# Editing a minibinder against an ABM domain-containing protein

The binder covers a patch of an alphaproteobacterial ABM domain-containing protein made up of a helical stretch, a loop and the edge of a strand. The 87-residue minibinder meets this surface with its first and fourth helices.

Target: MFTMSFRCLAFSAATAIAPLSIQSAWAQEAWMVVTHEVEDFDRWKEVFDQALPTRRSVGEVASYIMHNPADQYRITVWFEWDTMERARAWASDPALASGMTAAGVVSIPVFAFHDIESTTDQMQMALEHR

Starting binder: MSKLFELIKQAFELLKSQGESAEGRFMVDQIMKEFPDPDPDDDDLYDVATQAIEVLEKFKNREASPELQANIQFAINYLKDLFKRNQ

All structures and binding outcomes here are computed, and none has been tested experimentally. Each trial edits the working design, the best so far, and is compared with it. Edited positions are numbered along the binder.

## 1. Positions 11 and 78

The takeaway for A to S at position 11 and Y to E at position 78 is that predicted binding deteriorates sharply. Both original residues touch the target's I108, and Y78 also hydrogen-bonds to the target backbone at V105. The variant has no reliable placement, perhaps because a charge suits this nonpolar spot poorly.

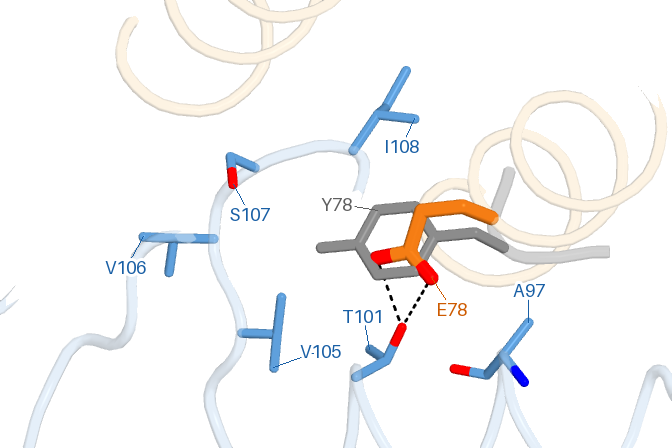
Y to E at position 78 near target V105 and I108, with the old side chain gray, the new one orange and target residues blue. In every panel, a dashed line is a polar contact in that particular model; the text counts only contacts that most of the models share.

## 2. Positions 78 and 82

The variant with Y to R at position 78 and L to F at position 82 is predicted to bind less strongly. Arginine reaches the target's I108 and hydrogen-bonds to its loop, but F82 gives up leucine's contact with target T101. The binder's E67 also loses a backbone hydrogen bond, so the new polar contacts may not cover the losses.

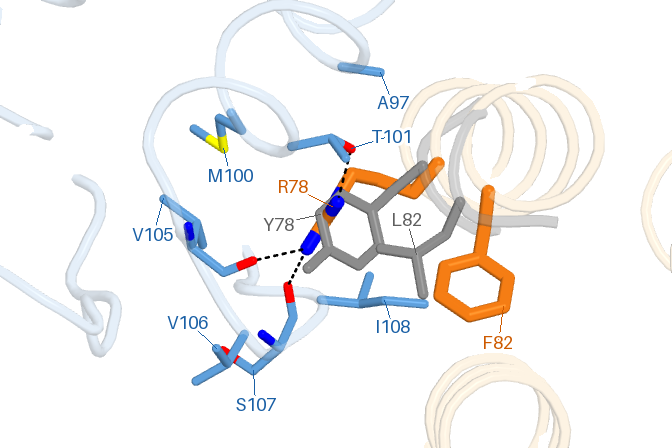
Y to R at position 78 and L to F at position 82, with target T101, V105 and I108.

## 3. Positions 70, 71 and 85

The binder is changed by A to V at position 70, N to H at position 71 and R to L at position 85. What follows for predicted binding is severe impairment. V70 widens its contacts, and H71 keeps the hydrogen bond to the target's F111 backbone. Leucine cannot replace arginine's hydrogen bonds to target S98 and T101, a plausible cause.

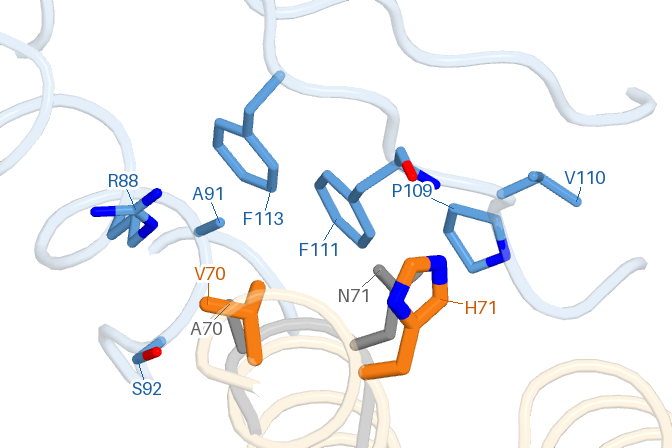
A to V at position 70 and N to H at position 71, with target R88, F111 and F113.

## 4. Positions 15, 70 and 78

With L to I at position 15, A to V at position 70 and Y to I at position 78, the modelled bond with the target is about as strong as in the working design, which is kept. Position 15 stays off the interface, and V70 adds contact with target R88. I78 lacks tyrosine's hydrogen bond but rests against target A97, I108 and P109, so nonpolar packing may compensate.

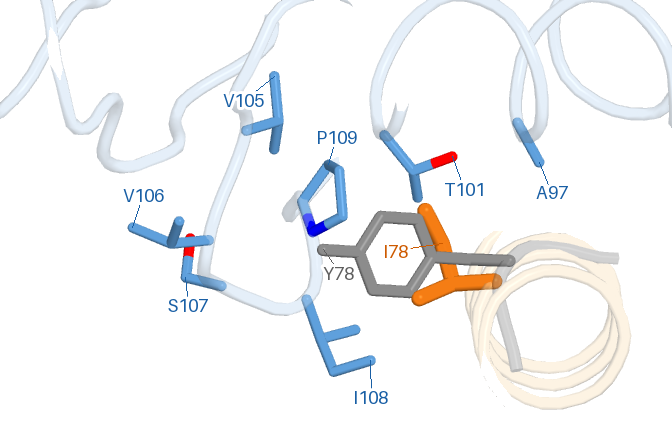
Y to I at position 78, with target A97, I108 and P109.

## 5. Positions 10 and 73

The binder with Q to M at position 10 and Q to R at position 73 is expected to bind far less avidly than the working design. Q10 hydrogen-bonds to the target's I108 backbone, which methionine cannot do comparably, and Q73 touches target S92. The variant's placement is too uncertain to apportion blame.

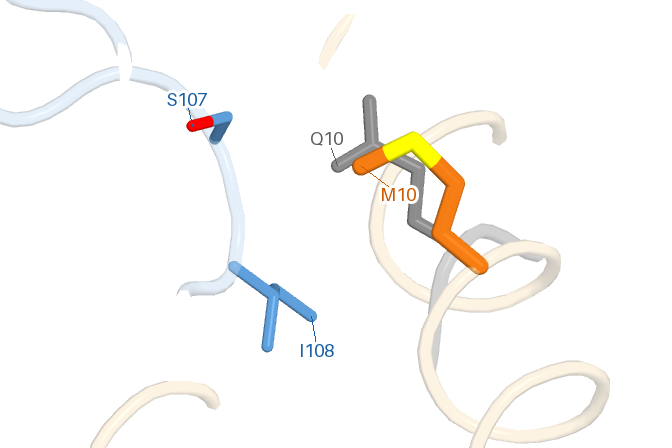
Q to M at position 10, with target S107 and I108.

## 6. Positions 67 and 74

For E to W at position 67 and F to L at position 74, the takeaway is a steep fall in predicted binding. E67 hydrogen-bonds to the target's F113 backbone, while F74 sits among target L96, A97, M100, P109 and F111. No dependable complex emerges, and either edit could be responsible.

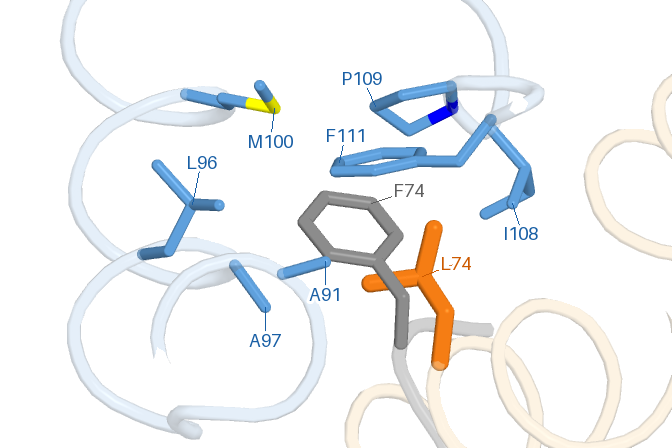
F to L at position 74, with target L96, M100 and F111.

## 7. Positions 74 and 78

The variant with F to K at position 74 and Y to T at position 78 is predicted to bind much less strongly. Both aromatic rings leave the middle of the interface, and the model finds no convincing arrangement. Lysine would bring a charge into nonpolar surroundings, a likely penalty.

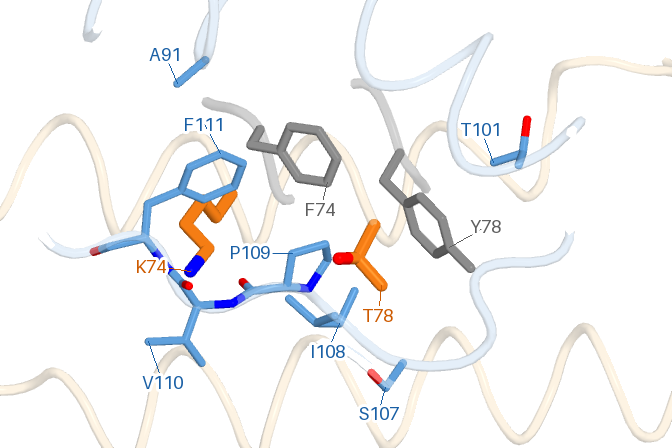
F to K at position 74 and Y to T at position 78, overlaid on the working design's pose near target I108, P109 and F111.

## 8. Positions 70 and 75

The binder is changed by A to L at position 70 and A to S at position 75, and the predicted result is enhanced binding. Alanine at 70 touches only target F113, whereas leucine also reaches R88, A91 and F111. Position 75 only grazes target I108 before and after. Fuller packing at 70 is the likelier explanation, though untested alone. Both edits enter the working design.

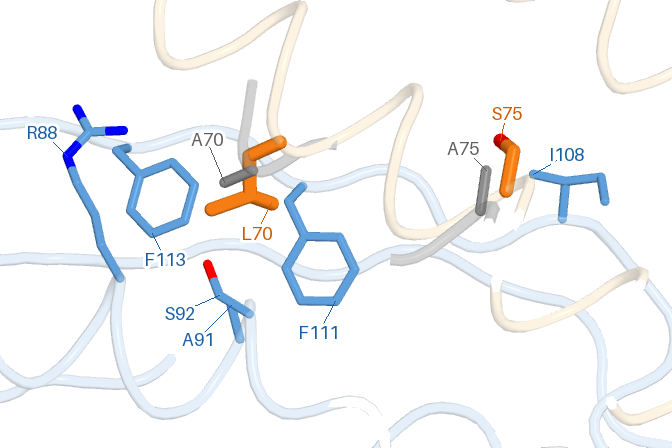
A to L at position 70 and A to S at position 75, with target R88, I108, F111 and F113.

## 9. Positions 70, 78 and 81

With L to R at position 70, Y to R at position 78 and D to E at position 81, the computed bond is far weaker than in the working design. The edits put charges at two packing sites and lengthen the acid that hydrogen-bonds to target S98 and T101. No credible pose remains; arginine beside the target's R88 may be repelled.

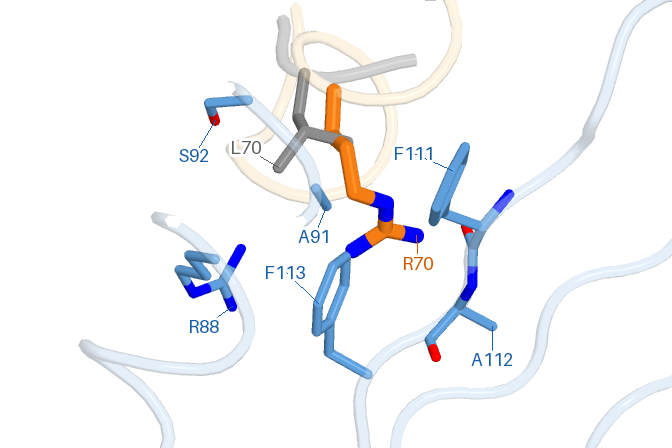
L to R at position 70, overlaid on the working design's pose near target R88, F111 and F113.

## 10. Positions 10, 74 and 82

The binder with Q to E at position 10, F to V at position 74 and L to Q at position 82 is expected to bind more avidly than the working design. E10 preserves the hydrogen bond to the target's I108 backbone, and Q82 turns a faint contact with target T101 into a hydrogen bond. V74 keeps only target P109 and F111, so the large ring appears dispensable here. No edit can be credited individually, and all three are carried forward.

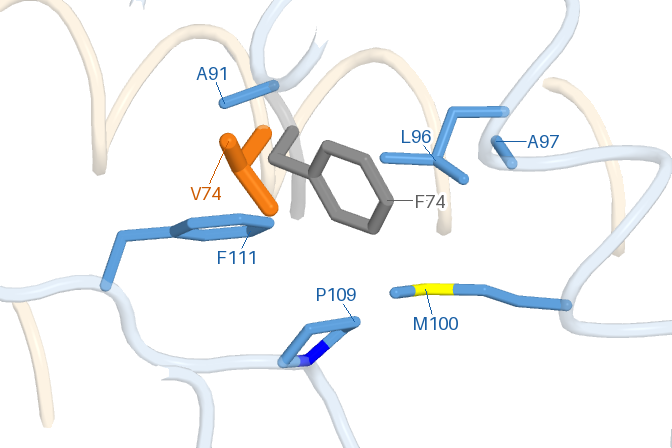
F to V at position 74, with target M100, P109 and F111.

## 11. Positions 10, 11 and 18

The takeaway for E to L at position 10, A to V at position 11 and Q to M at position 18 is a large drop in predicted binding. V11 gains contact with target I108, while position 18 loses a marginal touch on target V110. Leucine cannot make E10's hydrogen bond to the target backbone, which may matter most.

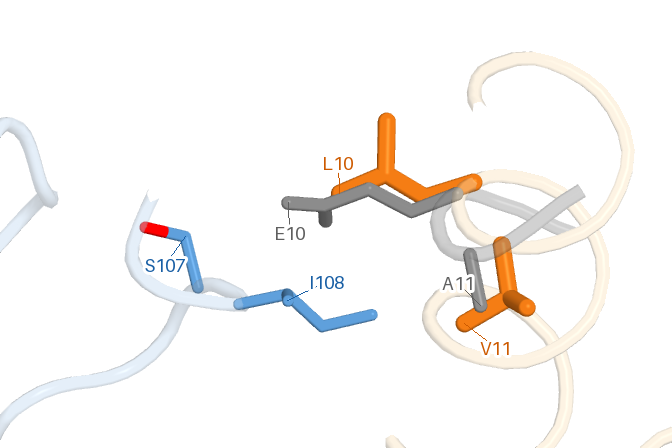
E to L at position 10 and A to V at position 11, with target S107 and I108.

## 12. Positions 9 and 14

The variant with K to R at position 9 and L to H at position 14 is predicted to bind far less strongly. Position 9 stays away from the target, and H14 touches target I108 and V110 just as leucine does. The contacts do not explain the loss, although histidine is a more polar partner for these hydrocarbon side chains.

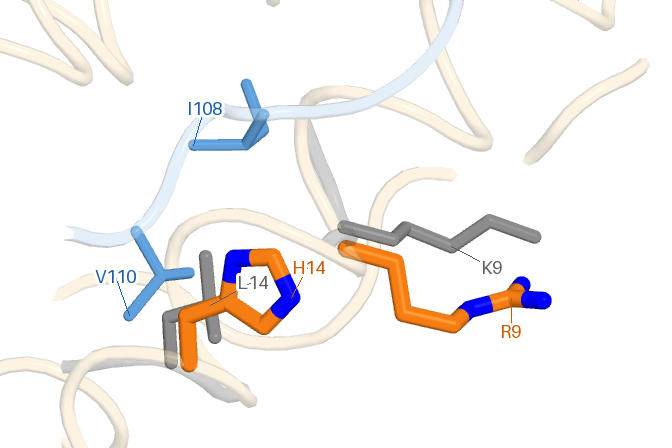
L to H at position 14 and K to R at position 9, with target I108 and V110.

## 13. Positions 6 and 81

The binder is changed by E to K at position 6 and D to S at position 81, with no net effect on predicted binding. Position 6 lies outside the interface. Serine loses aspartate's hydrogen bond to target S98 but keeps the one to T101, suggesting that a small polar group suffices. Neither edit is retained.

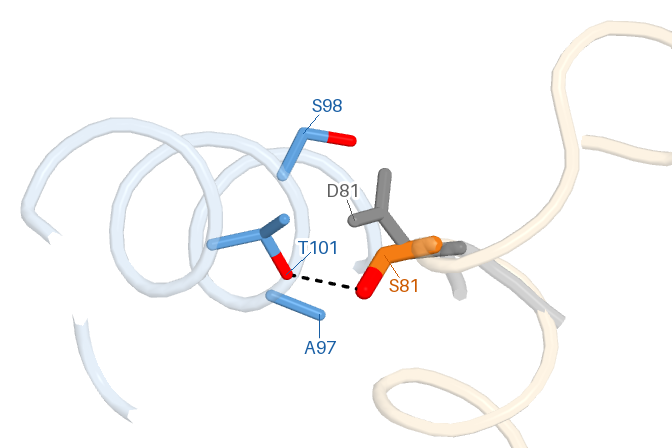
D to S at position 81, with target A97, S98 and T101.

## 14. Positions 7, 67 and 70

With L to G at position 7, E to K at position 67 and L to M at position 70, the modelled bond is much weaker than in the working design. The variant cannot be placed reliably. Glycine may loosen the first helix, lysine cannot accept a hydrogen bond from the target's F113 backbone, and methionine may disturb L70's fit.

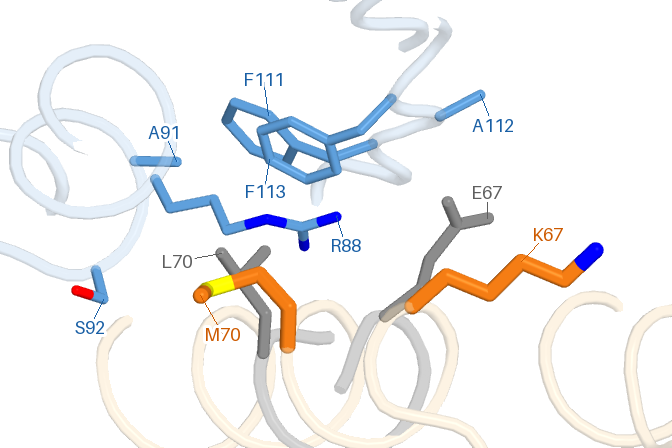
L to M at position 70 and E to K at position 67, with target R88, F111 and F113.

## 15. Positions 7, 18 and 67

The binder with L to I at position 7, Q to E at position 18 and E to I at position 67 is expected to bind much less avidly. I7 gains packing on target S107 and I108, and E18 makes no lasting contact. I67 touches target A112 and F113 but forfeits the backbone hydrogen bond, and the binder's E10 loses its own. Added packing seems a poor substitute.

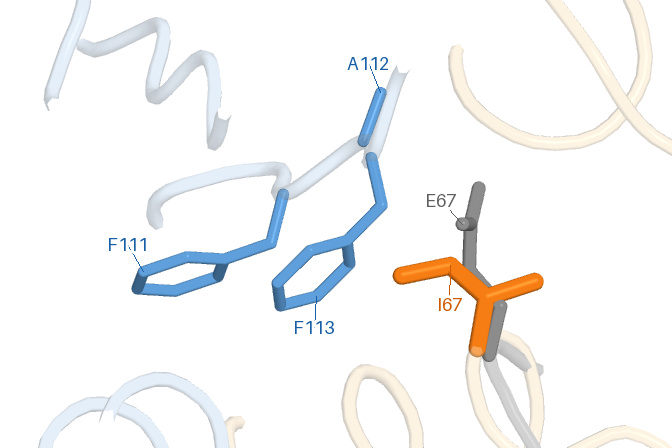
E to I at position 67, with target A112 and F113.

## 16. Positions 10, 70 and 71

For E to K at position 10, L to F at position 70 and N to S at position 71, the takeaway is markedly poorer predicted binding. F70 keeps leucine's neighbors. K10 and S71, however, lose the hydrogen bonds to the target backbone at I108 and F111, which likely accounts for the decline.

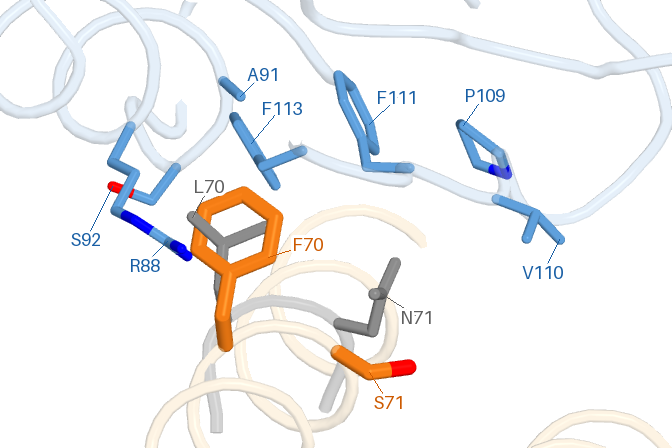
L to F at position 70 and N to S at position 71, with target R88, F111 and F113.

## 17. Positions 14 and 78

The variant with L to P at position 14 and Y to A at position 78 is predicted to bind far less strongly. Proline loses leucine's contacts with target I108 and V110 and may distort the helix. Alanine still touches target I108 but gives up tyrosine's hydrogen bond and wider packing.

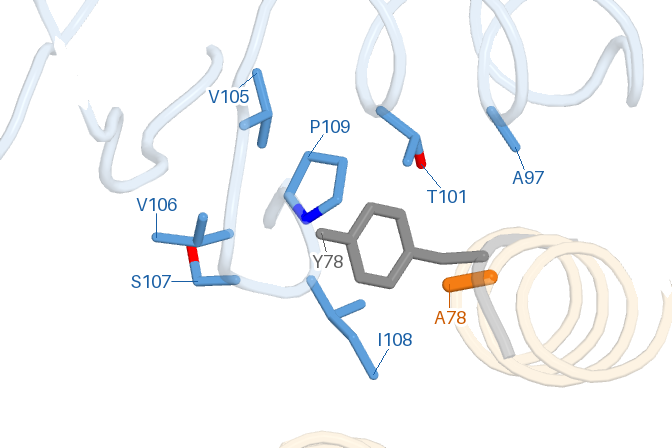
Y to A at position 78, with target V105, I108 and P109.

## 18. Positions 67, 71 and 78

The binder is changed by E to I at position 67, N to E at position 71 and Y to W at position 78. What follows is heavily impaired predicted binding, with no trustworthy pose. Each replaced residue hydrogen-bonds to the target backbone, at F113, F111 and V105 respectively, so these anchors are probably disrupted together.

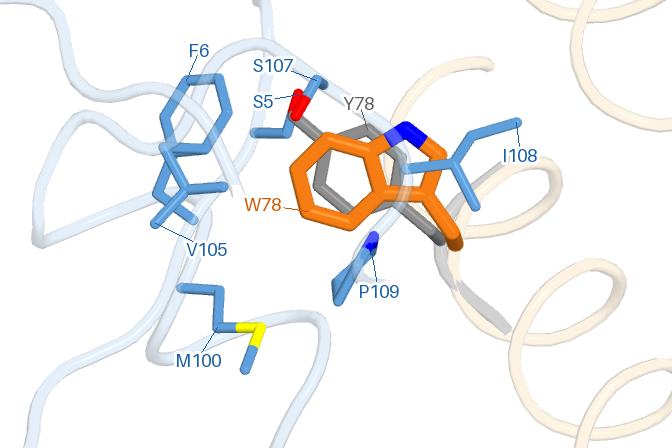
Y to W at position 78, with target M100, V105 and I108.

## 19. Positions 78 and 81

With Y to A at position 78 and D to S at position 81, the computed bond is weaker than in the working design. S81 still hydrogen-bonds to target T101, though the binder's Q82 no longer does, and A78 only brushes the target. Since serine at 81 is tolerated in trial 13, losing tyrosine is the likelier cause.

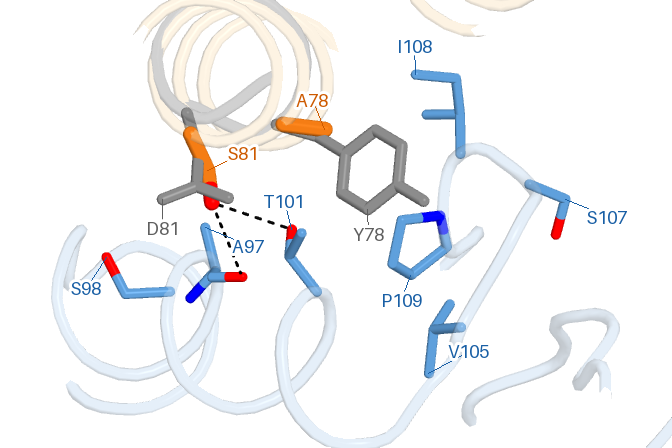
Y to A at position 78 and D to S at position 81, with target T101, V105 and I108.

## Final design and target preferences

The best design comes from trial 10 and carries E10, L70, V74, S75 and Q82. Its interface is confidently modelled, and its predicted binding is far better than the starting binder's.

Final binder: MSKLFELIKEAFELLKSQGESAEGRFMVDQIMKEFPDPDPDDDDLYDVATQAIEVLEKFKNREASPELQLNIQVSINYLKDQFKRNQ

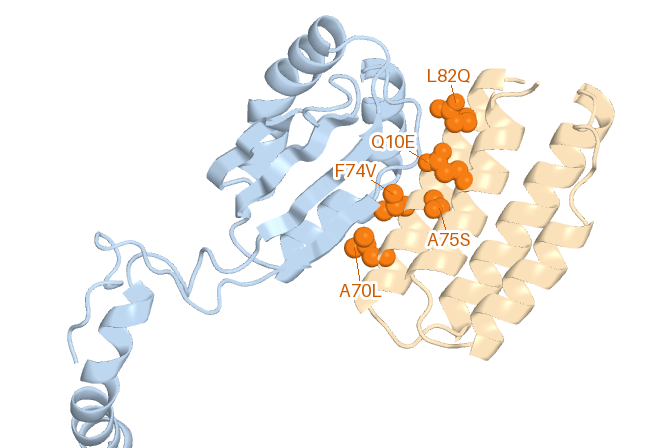
The final complex, with the target pale blue, the binder pale orange and side chains that differ from the start as orange spheres.

The predictions favor polar side chains that hydrogen-bond to the target's exposed backbone: E or Q at position 10, E at 67 and N at 71. Along the target's helical stretch, they favor keeping N77, D or S at 81, Q82 and R85.

Between these anchors, they favor nonpolar packing: L14 against target I108 and V110, L70 against target F111 and F113, and V74 against target P109 and F111. Position 78 suits tyrosine, which both packs and hydrogen-bonds, although isoleucine is tolerated in one combination.

The predictions argue against trading hydrogen bonds for hydrophobic bulk at 10, 67 or 85, placing charges at 70, 74 or 78, shrinking 78 to alanine, and putting histidine or proline at 14. Because every trial combines edits, these single-position preferences remain inferences.